Biochemist: The target is the hydrogenase maturation factor HypA from Acidobacteriota: MHEMAIAESVFEIAFAEAEKHASAKIRKIKLSIGEFSGVVRDALEFAFEVLKPGTAAENVEIEIEVVKMKTFCPKCGESECGLSDIRLKCDGCSGPLEVTAGREMQVDYIDLDDGV

The starting binder is a nanobody, numbered sequentially along its chain: QVQLVESGGGVVQPGRSLRLSCAASGSYSSIDYFGWYRQAPGKQRELVASIFIPSGRTNYADSVKGRFTISRDNSKNTMYLQMNSLKPEDTAVYYCYADDISITGGKIEILGDYWGQGTQVTVSS

Co-folded model of the target and the binder:
């Protein structure tokens, strides 16, 4: 499902970076994954374990930061809401809310095994 | 919109081979990930094999390593699963799966995910 494709995409980004540095091994990958991204964290972690063997990332540490959903009303300002708030309407003015955080699927940085 | 159509399923004796095909058609920006999944009666759907197009990397479930091979037609959005040395435990409905992915500046976006209708593979003992 998505998690396998996401994990492969993360590794493609990391491998491309490692190639720039004499194909260095990948020590760590930091990810930001939004809670409104549709990604199941445990499934993503399992996908990484399936894909690690035999690669430059075989022993990689993967740190996942879960980004909470945030919304913005042009009239009333920023707020936080949980995943169960499917209305996406402002409590103050009933206008539509804009989702400003919580949809991330981002590689924040990659730490390579030769001081990069 | 993308449609995935599987073909090549059937009933075979143990030790025989089958080749499954998955044709992708429709409107998409880029399909970068193909997977074959299977579901036996009373079990959860499981990954059998996958290919990630940008790298060409393939992955296999331990239960099928050395017997199954995923491949792609270079000129077409068609995936194949060559299934050799089939066992009764391989009996399942086999599903083709695809993701349309965008990768920009470390950001990953799934533009679409698609399932085929499934094709039955039965290995009778």
């Amino acid at each position: 499902m998505h998690e396998m494709a996401i994990a492969e995409s993360v590794f493609e980004i990391a491998f491309a970076e490692a190639e720039k540095h004499a194909s260095a091994k990948i020590r760590k990958i930091k990810l930001s994954i939004g809670e409104f991204s549709g990604v199941v964290r445990d499934a993503l972690e399992f996908a990484f374990e399936v894909l690690k063997p035999g690669t430059a990332a075989e022993n990689v540490e993967i740190e996942i930061e879960v980004v909470k959903m945030k919304t913005f009303c042009p009239k009333c300002g920023e707020s936080e809401c949980g995943l169960s708030d499917i209305r996406l309407k402002c409590d103050g003015c009933s206008g539509p809310l804009e989702v400003t955080a919580g949809r991330e699927m981002q590689v924040d940085y990659i730490d390579l095994d030769d001081g990069v | 919109q993308v449609q995935l159509v599987e073909s090549g399923g059937g009933v075979v004796q143990p030790g025989r081979s089958l080749r499954l095909s998955c044709a992708a058609s429709g409107s998409y920006s880029s399909i970068d990930y193909f997977g074959w999944y299977r579901q036996a009666p009373g079990k959860q759907r499981e990954l059998v094999a996958s290919i990630f197009i940008p790298s060409g990397r393939t992955n296999y479930a331990d239960s099928v390593k050395g017997r199954f091979t995923i491949s792609r037609d270079n000129s077409k959005n068609t995936m194949y699963l060559q299934m050799n040395s089939l066992k009764p435990e391989d009996t399942a409905v086999y599903y083709c799966y695809a993701d349309d992915i965008s990768i920009t500046g470390g950001k990953i976006e799934i533009l679409g995910d698609y399932w085929g209708q499934g094709t039955q593979v039965t290995v009778s003992s």

Where does it sit?

Structural biologist: Along the target's N-terminal helix and the strand from M105 to V107. The nanobody's framework covers target M1, CDR1 and CDR2 face the helix, and CDR3 reaches both helix and strand. Every structure and outcome here is computed, not measured.

Biochemist: What happens in the first round, with Y33S in CDR1 and F52Y in CDR2?

Structural biologist: The modelled interaction gets weaker. Y33 rests against target M4 and A5, whereas serine only grazes A5. Y52 keeps the phenylalanine's contacts, so the lost ring at 33 is the likelier cause.

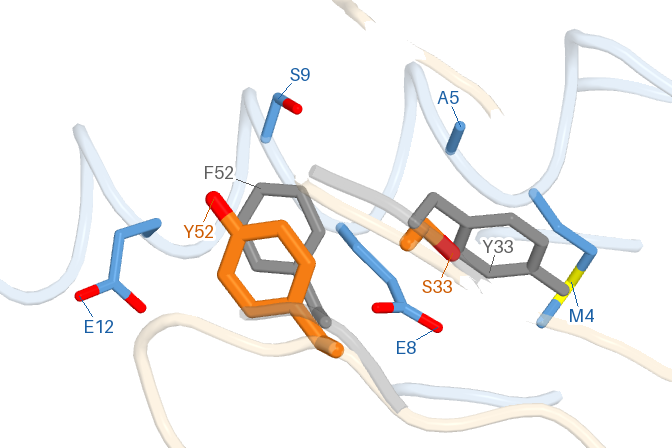
Y33S and F52Y near target M4, A5, E8, S9 and E12, with old side chains gray, new ones orange and target residues blue. Only one of the repeated predictions is pictured each time, with dashes for its possible hydrogen bonds; only those that persist from model to model count as bonds in the text.

Biochemist: And D100E with G106N, both in CDR3?

Structural biologist: This pair is expected to help, and becomes the current lead. Position 100 has no lasting contact either way. N106 loses glycine's hydrogen bond to target Q106 but keeps the backbone pairing with V107, adding packing and another hydrogen bond there. That plausibly anchors the loop.

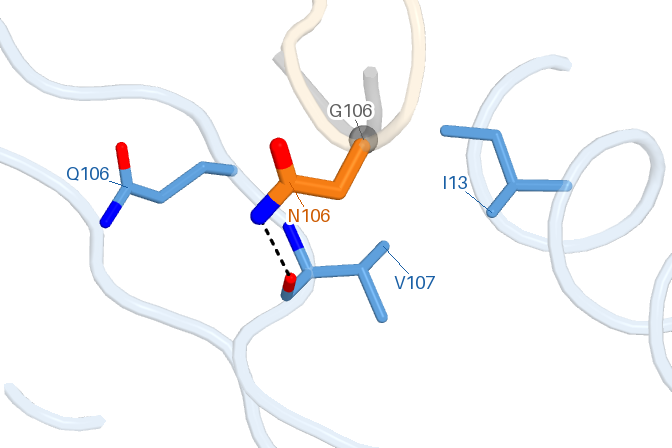
G106N beside target I13, Q106 and V107.

Biochemist: Next, Y33I with I108N in CDR3?

Structural biologist: The modelled interaction gets much weaker, and the nanobody cannot be placed reliably. I108 normally nestles against target S9, V10 and I13, a largely hydrophobic patch that probably suits asparagine poorly. The ring at 33 is gone too.

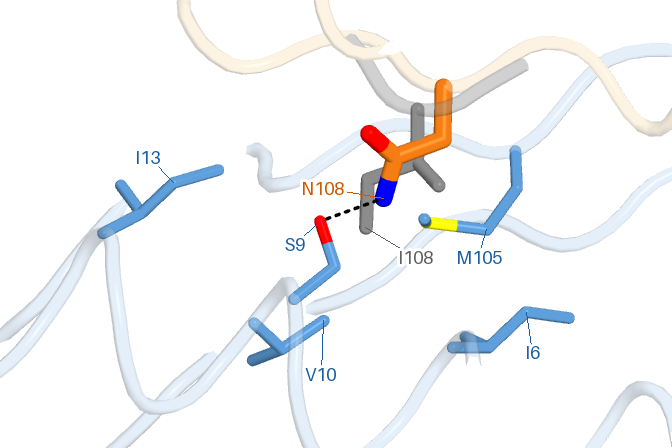
I108N with target I6, S9, V10, I13 and M105.

Biochemist: What about S55A in CDR2 and D99R in CDR3?

Structural biologist: They are expected to hurt badly, again leaving no trustworthy binding geometry. S55 only brushes target E12, while D99 lies against A5. A long, positive arginine may not fit there, but that is conjecture.

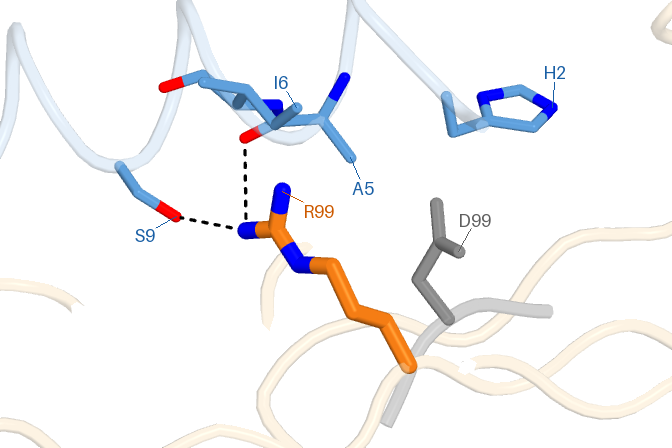
D99R near target H2, A5, I6 and S9.

Biochemist: Then D32L in CDR1 and I110S in CDR3?

Structural biologist: The modelled interaction gets stronger, so both carry forward into the current lead. Position 32 makes no stable contact, and serine largely gives up isoleucine's packing against target H2 and I6. However, binder Y37 gains a hydrogen bond to the target's M1 backbone, and binder P54 and I103 reach target E12. The nanobody may settle better overall.

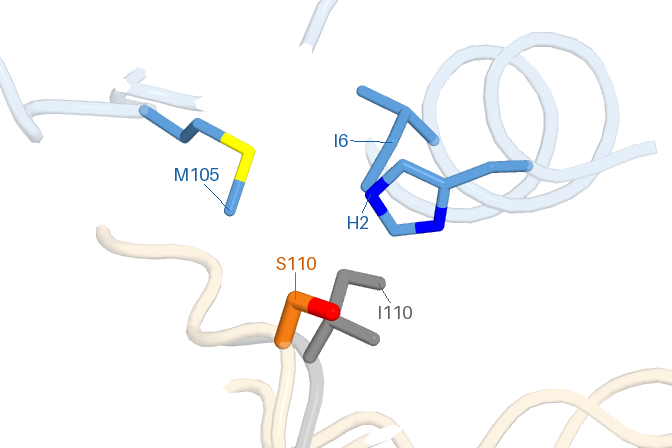
I110S beside target H2, I6 and M105.

Biochemist: How do F52L and the CDR3 mutation I101T fare?

Structural biologist: Predicted binding weakens sharply. F52 spans target E8, S9 and E12, but leucine misses S9. Threonine loosens the contact I101 makes with target A5. New hydrogen bonds from binder S50 and S55 apparently cannot replace that packing.

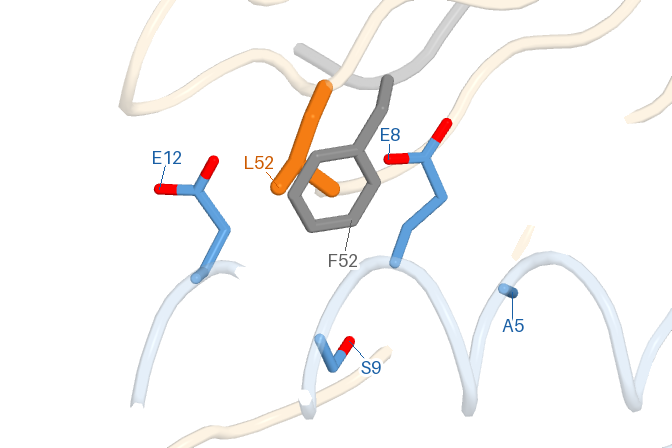
F52L with target A5, E8, S9 and E12.

Biochemist: And P54H with S55Y, neighbors in CDR2?

Structural biologist: Expect them to hurt considerably, going by the model. Tyrosine gains contact with target E12, but histidine loses the one proline had. Proline's rigidity may also shape this loop.

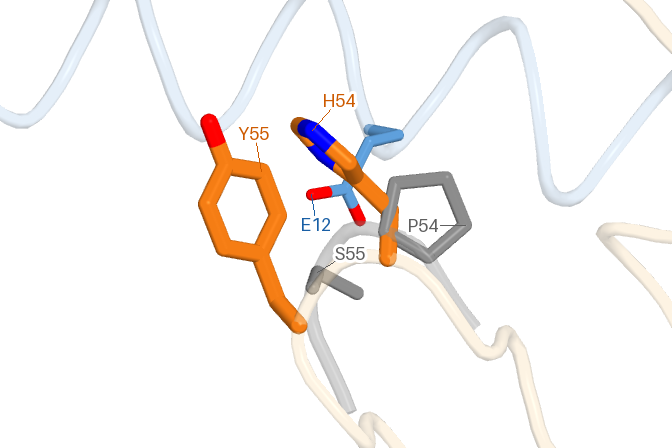
P54H and S55Y near target E12, with the old binder laid onto the new pose.

Biochemist: What comes of N106I and I108F?

Structural biologist: The result is a weaker modelled interaction. Phenylalanine touches more of the target, adding I6, L31 and Q106, while I106 keeps only the backbone pairing with target V107. Losing asparagine's extra bond may outweigh the new contacts, or the ring may crowd the patch.

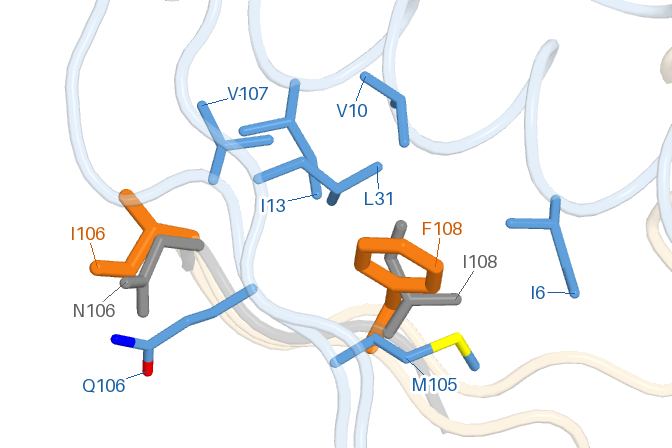
N106I and I108F among target I6, V10, I13, L31, M105, Q106 and V107.

Biochemist: Now F52L with Y97M, at the base of CDR3?

Structural biologist: A large loss is predicted. Leucine again misses target S9. Methionine gives up Y97's packing against target M1 and its hydrogen bond to the H2 backbone, having no hydroxyl to offer. F52L is common to two large drops, which casts suspicion on it without isolating it.

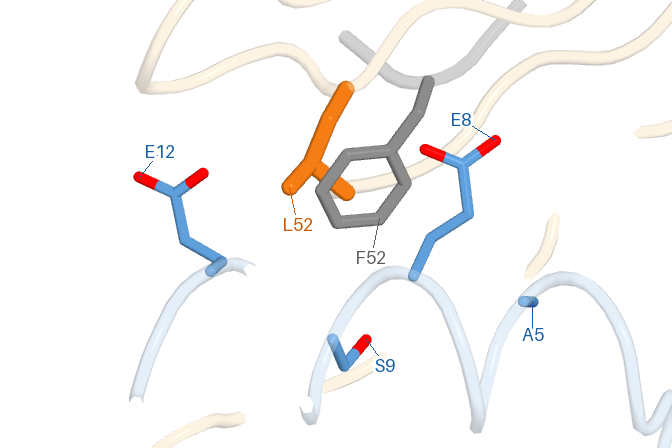
F52L beside target A5, E8, S9 and E12.

Biochemist: What does Y33M with S55H do?

Structural biologist: It is expected to hurt. Methionine retains target M4 and A5 and adds E8, while histidine, like serine, only skims target E12. The contacts don't explain the decline.

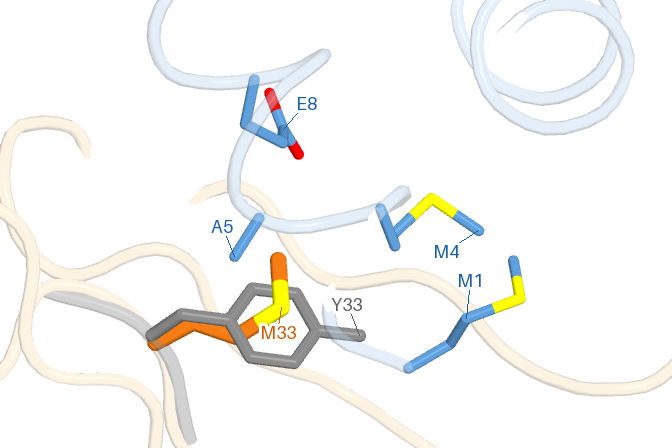
Y33M with target M1, M4, A5 and E8.

Biochemist: And D99E with K107R, both in CDR3?

Structural biologist: The modelled interaction is essentially unchanged, so the current lead stays. Glutamate loses aspartate's hydrogen bond to target H2 but still meets A5. Binder position 107 remains peripheral, and both charges are preserved, which may explain the tolerance.

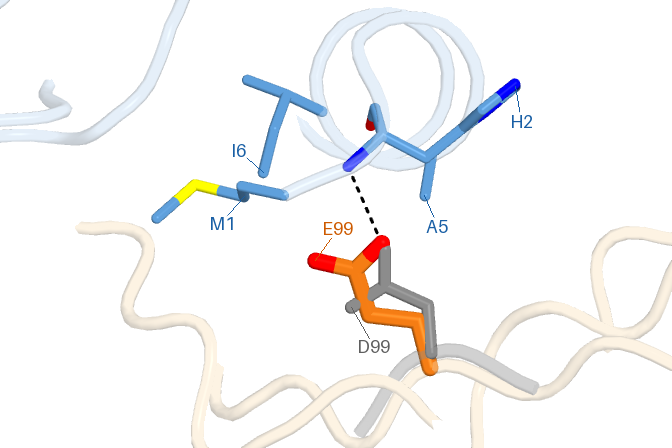
D99E near target M1, H2, A5 and I6.

Biochemist: What about N106G and S110I, restoring the starting residues?

Structural biologist: The modelled interaction gets weaker. Glycine regains its bond to target Q106 but loses the extra grip on V107. Isoleucine contacts target H2 again, while binder Y37 and Y97 lose their hydrogen bonds to the target backbone. Since L32 and E100 remain, at least one of N106 and S110 appears to matter.

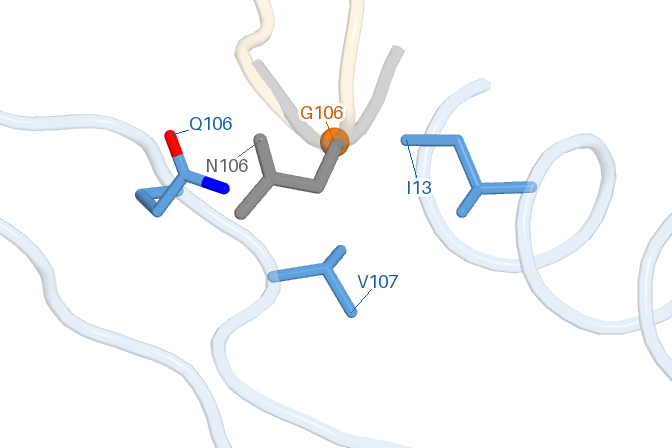
N106G beside target I13, Q106 and V107.

Biochemist: Then S55H with K107S?

Structural biologist: The prediction hardly moves, and neither is kept. H55 hydrogen bonds to target E12, and binder R57 gains a salt bridge there, with no net benefit. Serine, like lysine, only brushes the target strand. S55H seems tolerable, which points to Y33M in the earlier pairing.

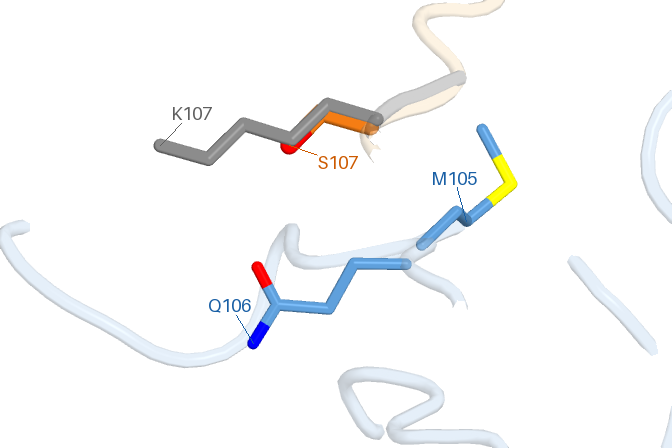
K107S near target M105 and Q106.

Biochemist: How about Y33A with G105V in CDR3?

Structural biologist: They are expected to hurt severely, and no dependable complex emerges. Alanine is presumably too short to cover target M4 and A5 as tyrosine does. G105 only grazes target I13, but valine could restrict the loop's backbone.

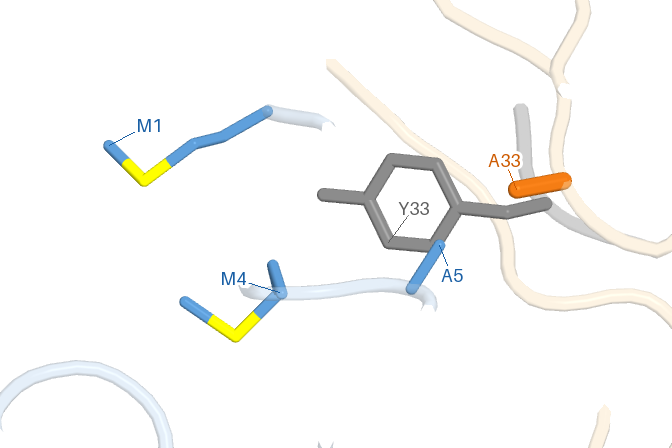
Y33A with target M1, M4 and A5.

Biochemist: And F52R with E109F in CDR3?

Structural biologist: Modelled binding is far weaker. Arginine keeps phenylalanine's contacts, adds hydrogen bonds to target A5 and S9, and forms a salt bridge with E12. Yet binder R57 loses its salt bridge to target E8 and its contact with F15, perhaps because the two positive charges compete. F109 loses glutamate's faint touch on target M105.

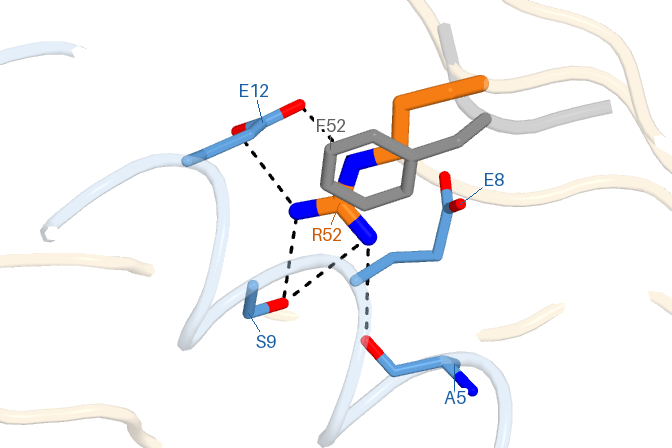
F52R among target A5, E8, S9 and E12.

Biochemist: What happens with Y33L and I101D?

Structural biologist: The pair is expected to hurt. Leucine keeps target A5 but loses M4. Aspartate trades isoleucine's packing against A5 for glancing contacts, and probably sits poorly by that nonpolar side chain.

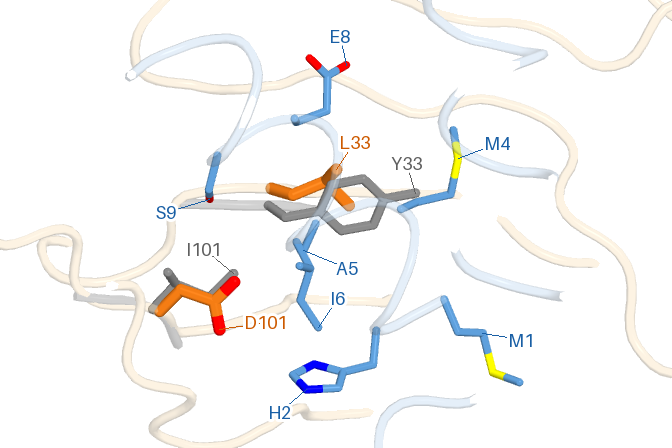
Y33L and I101D near target M1, H2, M4, A5, I6, E8 and S9.

Biochemist: And I103T with I108A, both in CDR3?

Structural biologist: The modelled interaction gets far weaker. Threonine loses target E12 and I13 and hardly reaches S9. Alanine keeps the backbone bond to target M105 but none of I108's packing. Backbone pairing seems insufficient without that hydrophobic bulk.

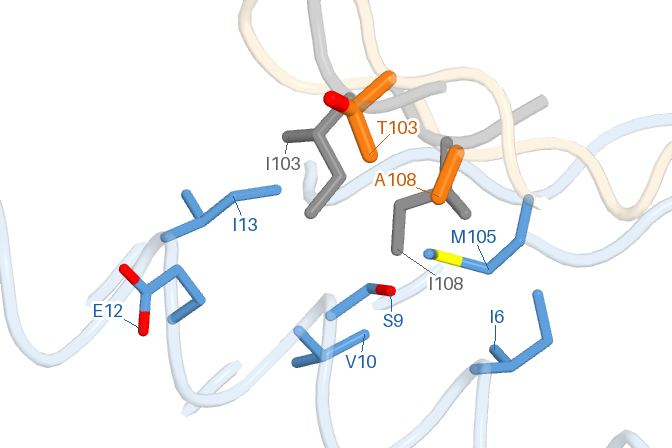
I103T and I108A with target I6, S9, V10, E12, I13 and M105.

Biochemist: Which design comes out best overall?

Structural biologist: The one carrying D32L, D100E, G106N and I110S. Its predicted interaction is far stronger than the starting design's, and its interface is confidently modelled.

Its sequence is: QVQLVESGGGVVQPGRSLRLSCAASGSYSSILYFGWYRQAPGKQRELVASIFIPSGRTNYADSVKGRFTISRDNSKNTMYLQMNSLKPEDTAVYYCYADEISITGNKIESLGDYWGQGTQVTVSS

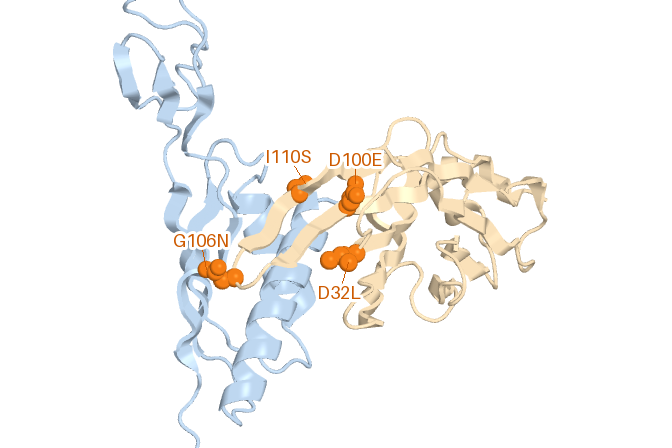
The final complex, with the target pale blue, the binder pale orange and side chains that differ from the start as orange spheres.

Biochemist: So what does this target want from a binder?

Structural biologist: Mutations came in pairs, so individual preferences are inferences. The predictions favor aromatic cover along the target's N-terminus and helix: binder Y37, Y97 and W115 around M1, Y33 over M4 and A5, and F52 across E8, S9 and E12. Binder P54 rests against target E12, and R57 pairs with E8.

In CDR3, they favor isoleucines at 101, 103 and 108 against the helix, and backbone bonds from 106 and 108 to the target strand. Asparagine suits 106, a small serine suits 110, and either acidic residue appears acceptable at 99. Binder positions 55 and 107 tolerate some change.

The predictions argue against removing the rings at 33, 52 or 97, shrinking those isoleucines or making them polar, replacing P54 or G105, and putting arginine at 52 or 99. Extra contacts and hydrogen bonds do not reliably make up for disturbing that fit.